Scientist: A tryptophan on a loop of the target, the peptidoglycan L-alanyl-D-glutamate endopeptidase CwlK, sits against two helices of our minibinder.

The target sequence is: MTLNAKSIERLTGVHPHLVAIVQRTAAASAIPFQVSEGLRTPERQRELVAKGASQTQNSRHLTGHAVDVVLLNPDGSANWDFAKYREFSKDFLAAAAALSHPVIWGGAWTTLRDGPHFELDRKVYP

The starting binder is: NAAREMLRRLRAAQEEFIEVAAASGSESAMEMRHDIMDAVRRGGSDETIYRMFKSATRELRAQ

The two are predicted to dock like this:
Amino acid sequence: MTLNAKSIERLTGVHPHLVAIVQRTAAASAIPFQVSEGLRTPERQRELVAKGASQTQNSRHLTGHAVDVVLLNPDGSANWDFAKYREFSKDFLAAAAALSHPVIWGGAWTTLRDGPHFELDRKVYP
Amino acid sequence: NAAREMLRRLRAAQEEFIEVAAASGSESAMEMRHDIMDAVRRGGSDETIYRMFKSATRELRAQ
Repeated sequence: MTLNAKSIERLTGVHPHLVAIVQRTAAASAIPFQVSEGLRTPERQRELVAKGASQTQNSRHLTGHAVDVVLLNPDGSANWDFAKYREFSKDFLAAAAALSHPVIWGGAWTTLRDGPHFELDRKVYP
Repeated sequence: NAAREMLRRLRAAQEEFIEVAAASGSESAMEMRHDIMDAVRRGGSDETIYRMFKSATRELRAQ
């Protein structure tokens, strides 16, 4: 598939290795998706902290080390099914492995999972 | 025990939010999800995360 213009814009300021993973995934995956969140501005982060929505100023989105995706239903609406995000994650993780850019998938987290979220592994990208 | 019960309550709140979000068609629902899950990743308290899910669900239902 081809990423739409909004997805490309949302990759601005995202780490080049993470951009490469997203672009490779778009080329390889049969599952339509958009980038819903990339680089978060300092102003946006301060708003979230002030509202209690974030406990710190240290978000991986603030440094361009994270992206969120939204998977699309046939009618173009957002897909909310975790099983679809698990299926998609296989394509994303395969692209990361092929490029040797280690990634952590939010859907694999054990307390509260987050299927849309992918971030560069802190062990390699502090 | 209390920790397992709190985890069950959090997961239930997340499921309710996702169900309402999926039904809502709201463009803001994914942003709400992102904000809540960022709070989780940054070590937000279980109480705070629970309240965020419940508030987001209430907001979506009001739309």

Colleague: That is the target's Trp80. Every structure and binding effect here is computed, and however believable, none is measured. The residues being replaced are the binder's, and their partners are the target's unless I say otherwise.

Scientist: Glu31, on helix 2, forms a salt bridge with Arg44. What does Glu31Arg do?

Colleague: It is predicted to stabilize the complex and becomes the running best. Arg31 packs against Arg44 despite their like charges. Arginines can stack, but the contacts don't explain why this beats a salt bridge.

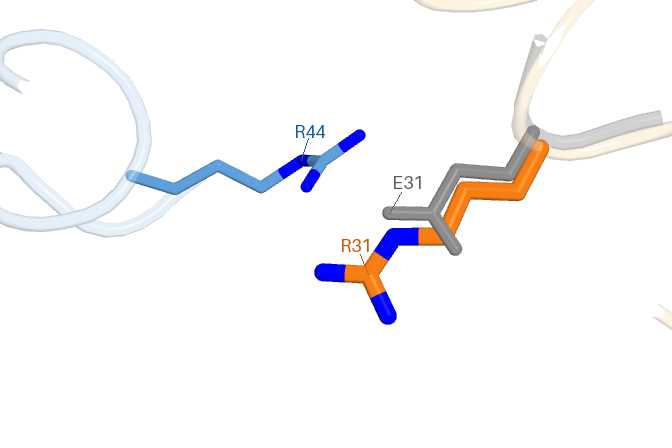
Glu31Arg beside target Arg44, with the old side chain gray, the new one orange and the target blue. Throughout, dashed lines are the polar contacts of just the one model drawn; the text counts only contacts that most of the models share.

Scientist: And Ala22Trp+Asp35Tyr? Ala22, on helix 1, touches Trp80, while Asp35, on helix 2, pairs with Arg40 and Arg44 and contacts Leu48.

Colleague: Predicted affinity is far lower, and no reliable binding mode emerges. Crowding at Trp80 or the lost charge could be responsible.

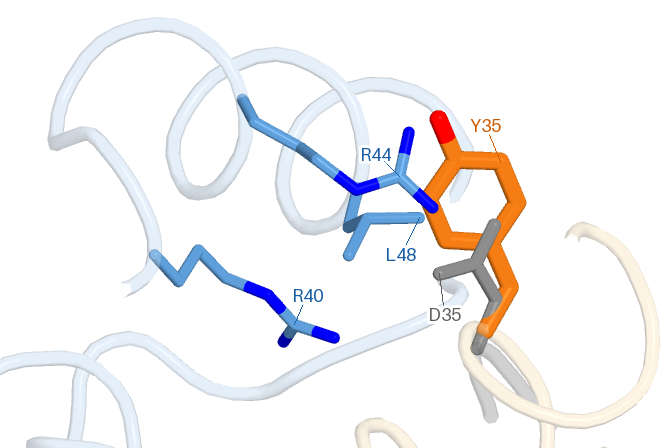
Asp35Tyr overlaid on the earlier design's pose, with target Arg40, Arg44 and Leu48.

Scientist: Take Arg42Glu+Thr48Gln. Arg42, on helix 2, lies along Gln55, Gln57, Asn58 and Ser59, and Thr48, on helix 3, grazes Gly52.

Colleague: Predicted affinity rises sharply, so both are carried forward. Glu42 forms a salt bridge with Arg40 and hydrogen bonds with Ser54 and Thr56, while Gln48 hydrogen-bonds to Gln55. An acid may suit the neighborhood of Arg40, though either replacement could supply the gain.

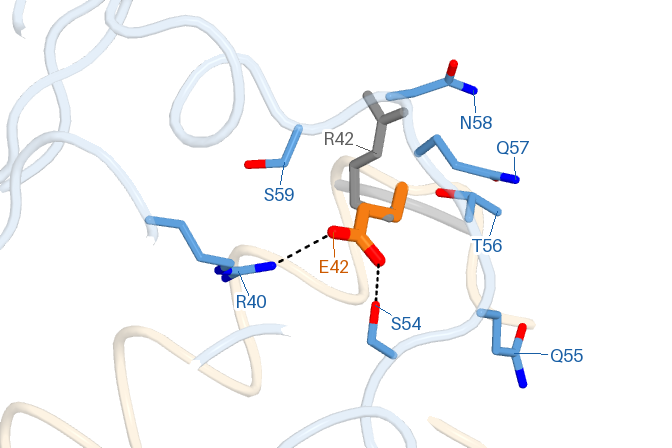
Arg42Glu with target Arg40 and the loop from Ser54 to Ser59.

Scientist: Arg33, on helix 2, bridges Asp68 and Asp114 and rests on Trp80 and Pro116. How does Arg33Tyr fare?

Colleague: It is predicted to destabilize the complex. Tyrosine keeps the packing and hydrogen-bonds to Asp114, but a neutral ring probably serves two carboxylates less well.

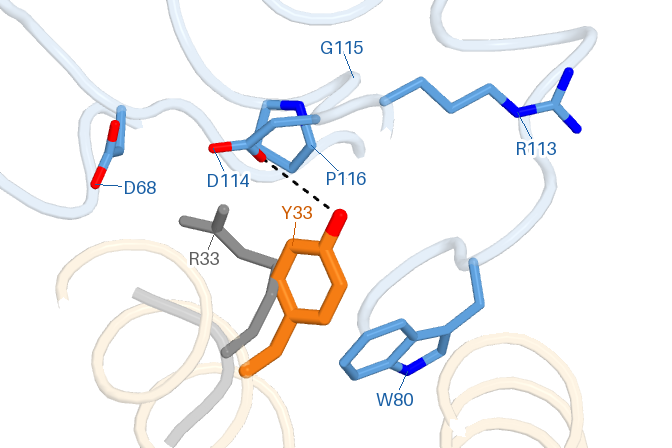
Arg33Tyr among target Asp68, Trp80, Asp114 and Pro116.

Scientist: What about Arg11Tyr+Met30Val? Arg11, on helix 1, hydrogen-bonds to the backbone of Thr110 and Thr111. Met30, on helix 2, touches Val70, Ala78 and Trp80.

Colleague: This mutant has much lower predicted affinity. Tyr11 packs on Thr111 and Leu112 but keeps only the Thr111 hydrogen bond, and Val30 reaches only Trp80. Either loss may matter.

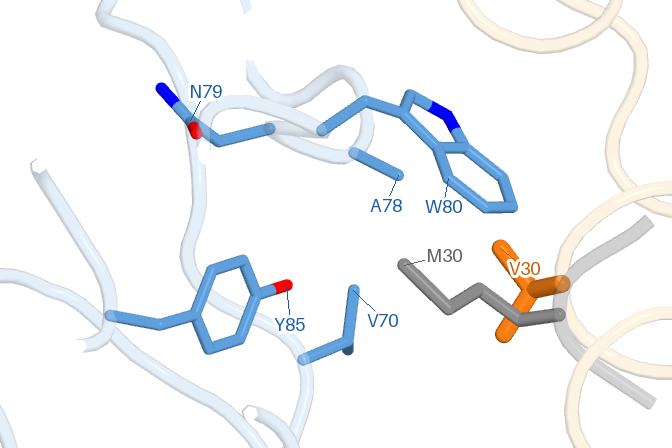
Met30Val near target Val70, Ala78 and Trp80.

Scientist: Asp38, on helix 2, has a salt bridge to Arg40 and a hydrogen bond to Ser59. Does Asp38Glu change anything?

Colleague: Predicted affinity is higher, making this the running best. Glu38 keeps both partners, while the binder's Asp35 gains a salt bridge to Lys51 and its Ala39 meets Ala53. The extra methylene may let the helix settle more comfortably.

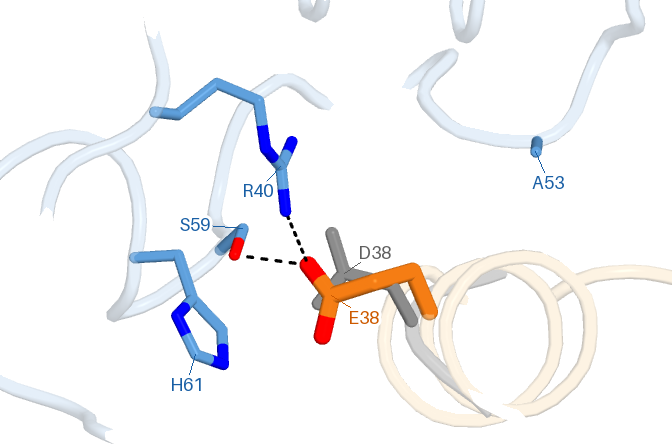
Asp38Glu with target Arg40, Ala53, Ser59 and His61.

Scientist: Ala21, on helix 1, sits against Trp80. What happens with Ala21Gly?

Colleague: The complex is predicted to be strongly destabilized. Glycine hardly reaches the ring. Removing the methyl probably costs both packing and helix stability.

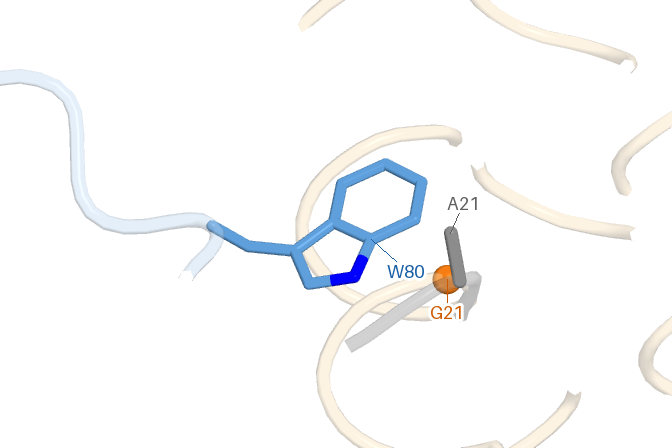
Ala21Gly beside target Trp80.

Scientist: Consider Arg11Phe+Glu42Ser. Arg11 holds the Thr110 and Thr111 backbone, and Glu42 now contacts Ser54, Gln57 and Ser59.

Colleague: Predicted affinity falls steeply. Phe11 packs on Thr111 and Leu112 without hydrogen bonds, and Ser42 contacts only Ser54 and Gln55. Both mutants with an aromatic at 11 suffer, hinting that arginine's hydrogen bonds matter, but each carries a second replacement.

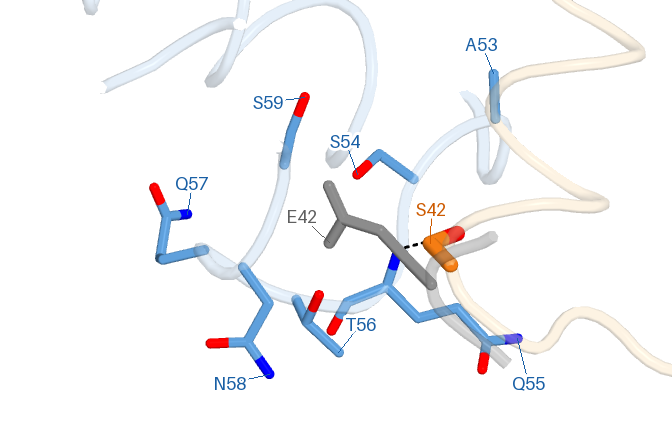
Glu42Ser along the target loop from Ala53 to Ser59.

Scientist: And Arg33Ala, at the residue spanning Asp68, Asp114, Trp80 and Pro116?

Colleague: It is predicted to destabilize the complex greatly. Only the Trp80 contact survives. Tyrosine's smaller penalty suggests that reach and packing count here alongside charge.

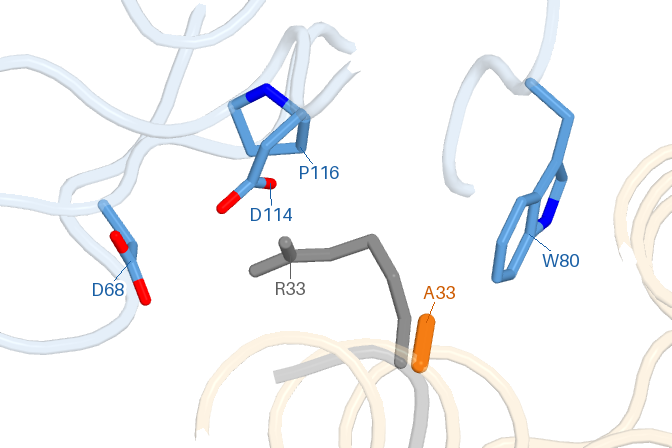
Arg33Ala with target Asp68, Trp80, Asp114 and Pro116.

Scientist: In Gln14Thr+Met37Ser, both old residues touch Leu112. Gln14, on helix 1, also hydrogen-bonds to the Arg113 backbone, and Met37, on helix 2, contacts Asp114.

Colleague: Predicted affinity is much lower. Thr14 makes no lasting contact, and Ser37 keeps only Asp114. The shorter side chains probably loosen the hold on Leu112, though their shares can't be separated.

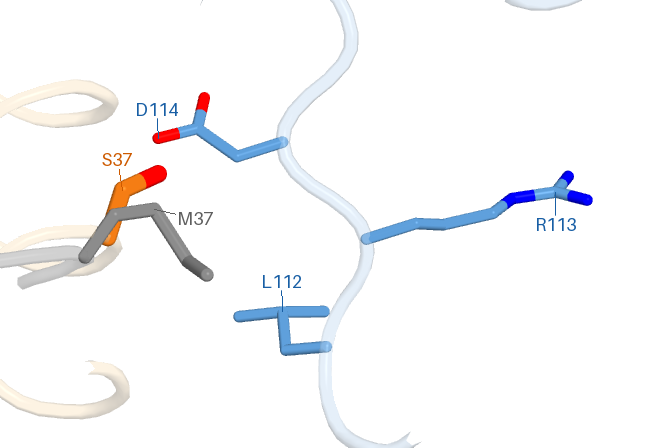
Met37Ser facing target Leu112, Arg113 and Asp114.

Scientist: Leu10, on helix 1, also packs against Leu112. How about Leu10Phe?

Colleague: A large destabilization is predicted. Phe10 still touches Leu112, and the binder's Phe53 joins it, but the binder's Leu7 loses Thr111. The ring may shift the helices, though the contacts hardly account for so large a drop.

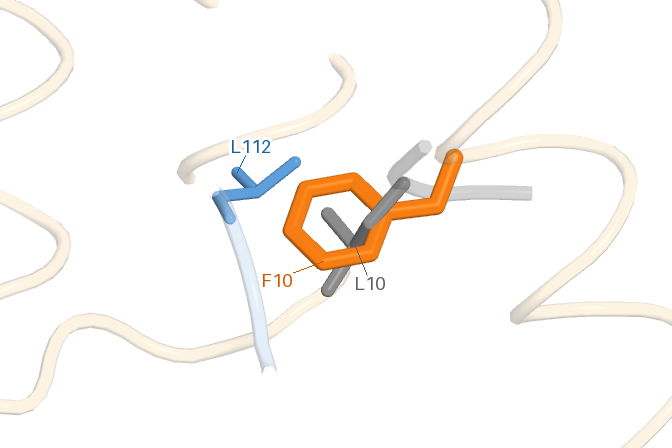
Leu10Phe against target Leu112.

Scientist: Asp35 now pairs with Arg44 and Lys51 and touches Leu48. What does Asp35Leu give?

Colleague: Far lower predicted affinity. Leucine keeps the Leu48 contact but loses both salt bridges, so this basic patch appears to want an acid.

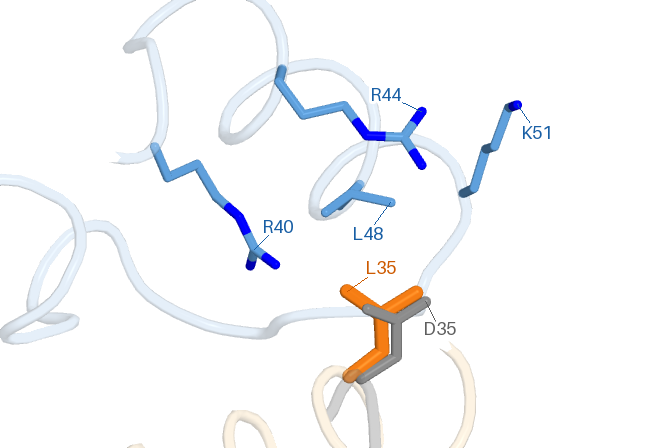
Asp35Leu among target Arg40, Arg44, Leu48 and Lys51.

Scientist: Arg31 lies against Arg44. What if Arg31Glu restores the original residue?

Colleague: That is predicted to destabilize the complex. The salt bridge with Arg44 returns, but Glu31 also sits near Glu47. Repulsion there might explain why arginine is preferred in both comparisons.

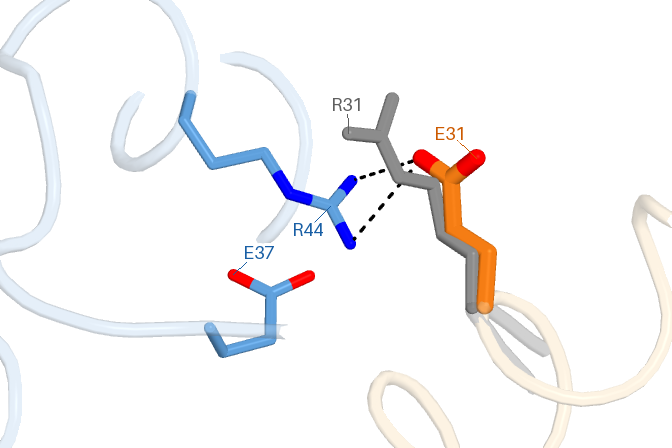
Arg31Glu with target Glu37 and Arg44.

Scientist: And Phe17Arg+Arg41Tyr? Phe17, on helix 1, contacts Trp80. Arg41, on helix 2, rests on Trp109 and His117 and pairs with Asp114.

Colleague: Predicted affinity drops sharply, and the binder finds no dependable placement. Losing the aromatic partner for Trp80, the salt bridge or both could be the cause.

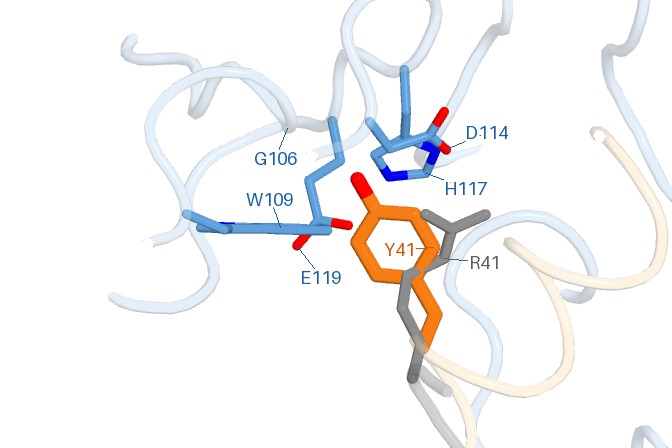
Arg41Tyr overlaid on the earlier design's pose, near target Trp109, Asp114 and His117.

Scientist: Ala29, on helix 2, is another neighbor of Trp80. What does Ala29Val do?

Colleague: It is predicted to destabilize the complex severely, leaving the binding mode uncertain. Branched valine may be too bulky beside the ring, and it suits helices less well than alanine.

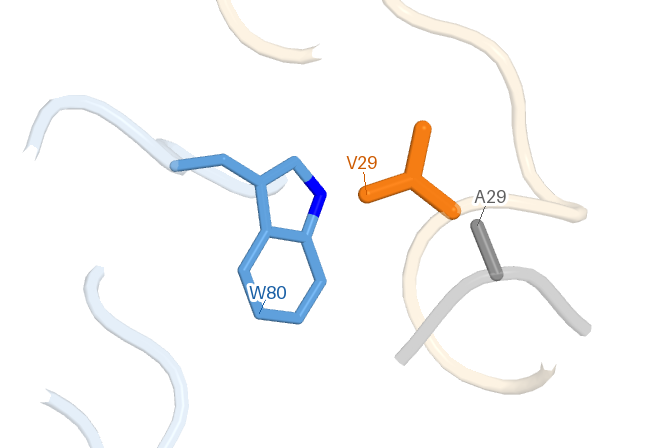
Ala29Val next to target Trp80.

Scientist: How does Arg33Tyr fare with Glu38 in place? Arg33 still bridges Asp68 and Asp114 beside Trp80 and Pro116.

Colleague: Predicted affinity is again lower. Tyr33 packs on Trp80, Asp114 and Pro116 and hydrogen-bonds to Asp114, which apparently cannot make up for two salt bridges.

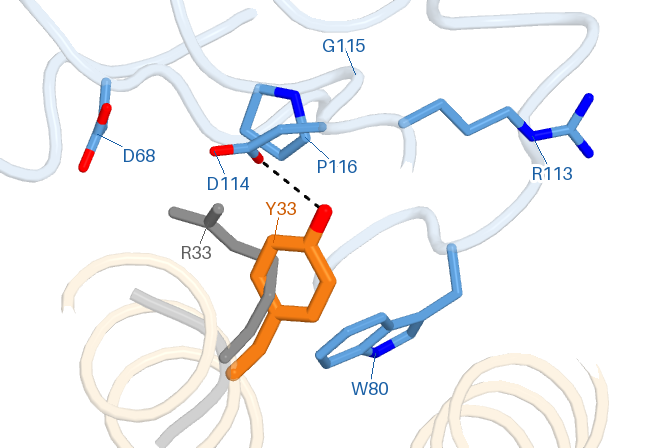
Arg33Tyr in the Glu38 background, with target Asp68, Trp80, Asp114 and Pro116.

Scientist: Which design comes out best overall?

Colleague: Glu31Arg+Asp38Glu+Arg42Glu+Thr48Gln, which has a confidently modelled interface and far higher predicted affinity than the start.

Its sequence is: NAAREMLRRLRAAQEEFIEVAAASGSESAMRMRHDIMEAVREGGSDEQIYRMFKSATRELRAQ

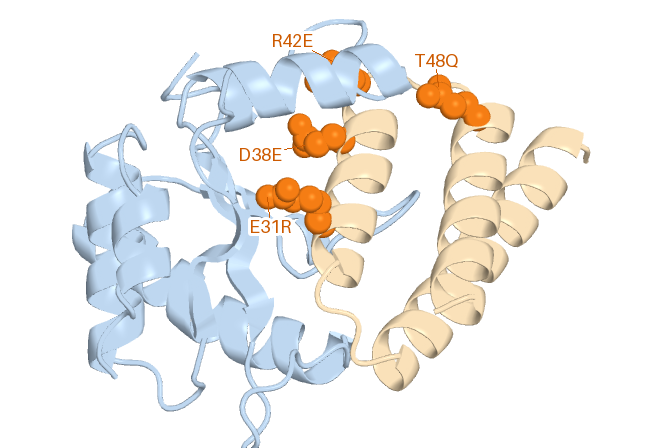
The final complex, with the target pale blue, the binder pale orange and side chains differing from the start as orange spheres.

Scientist: So what does this target want from a binder?

Colleague: Around Trp80, the predictions favor a close nonpolar fit, with alanine at binder positions 21 and 29. They favor Arg33 across Asp68 and Asp114, Arg31 beside Arg44, Asp35 facing Arg44 and Lys51, Glu38 at Arg40, and Leu10 against Leu112.

Evidence from paired replacements, which is less certain, supports the binder's Glu42 and Gln48 along the target loop around Ser54, and keeping its Arg11, Gln14, Phe17, Ala22, Met30, Met37 and Arg41. The predictions argue against changing side-chain size at the alanines flanking Trp80, adding a ring at 10, and removing the charge at 33 or 35.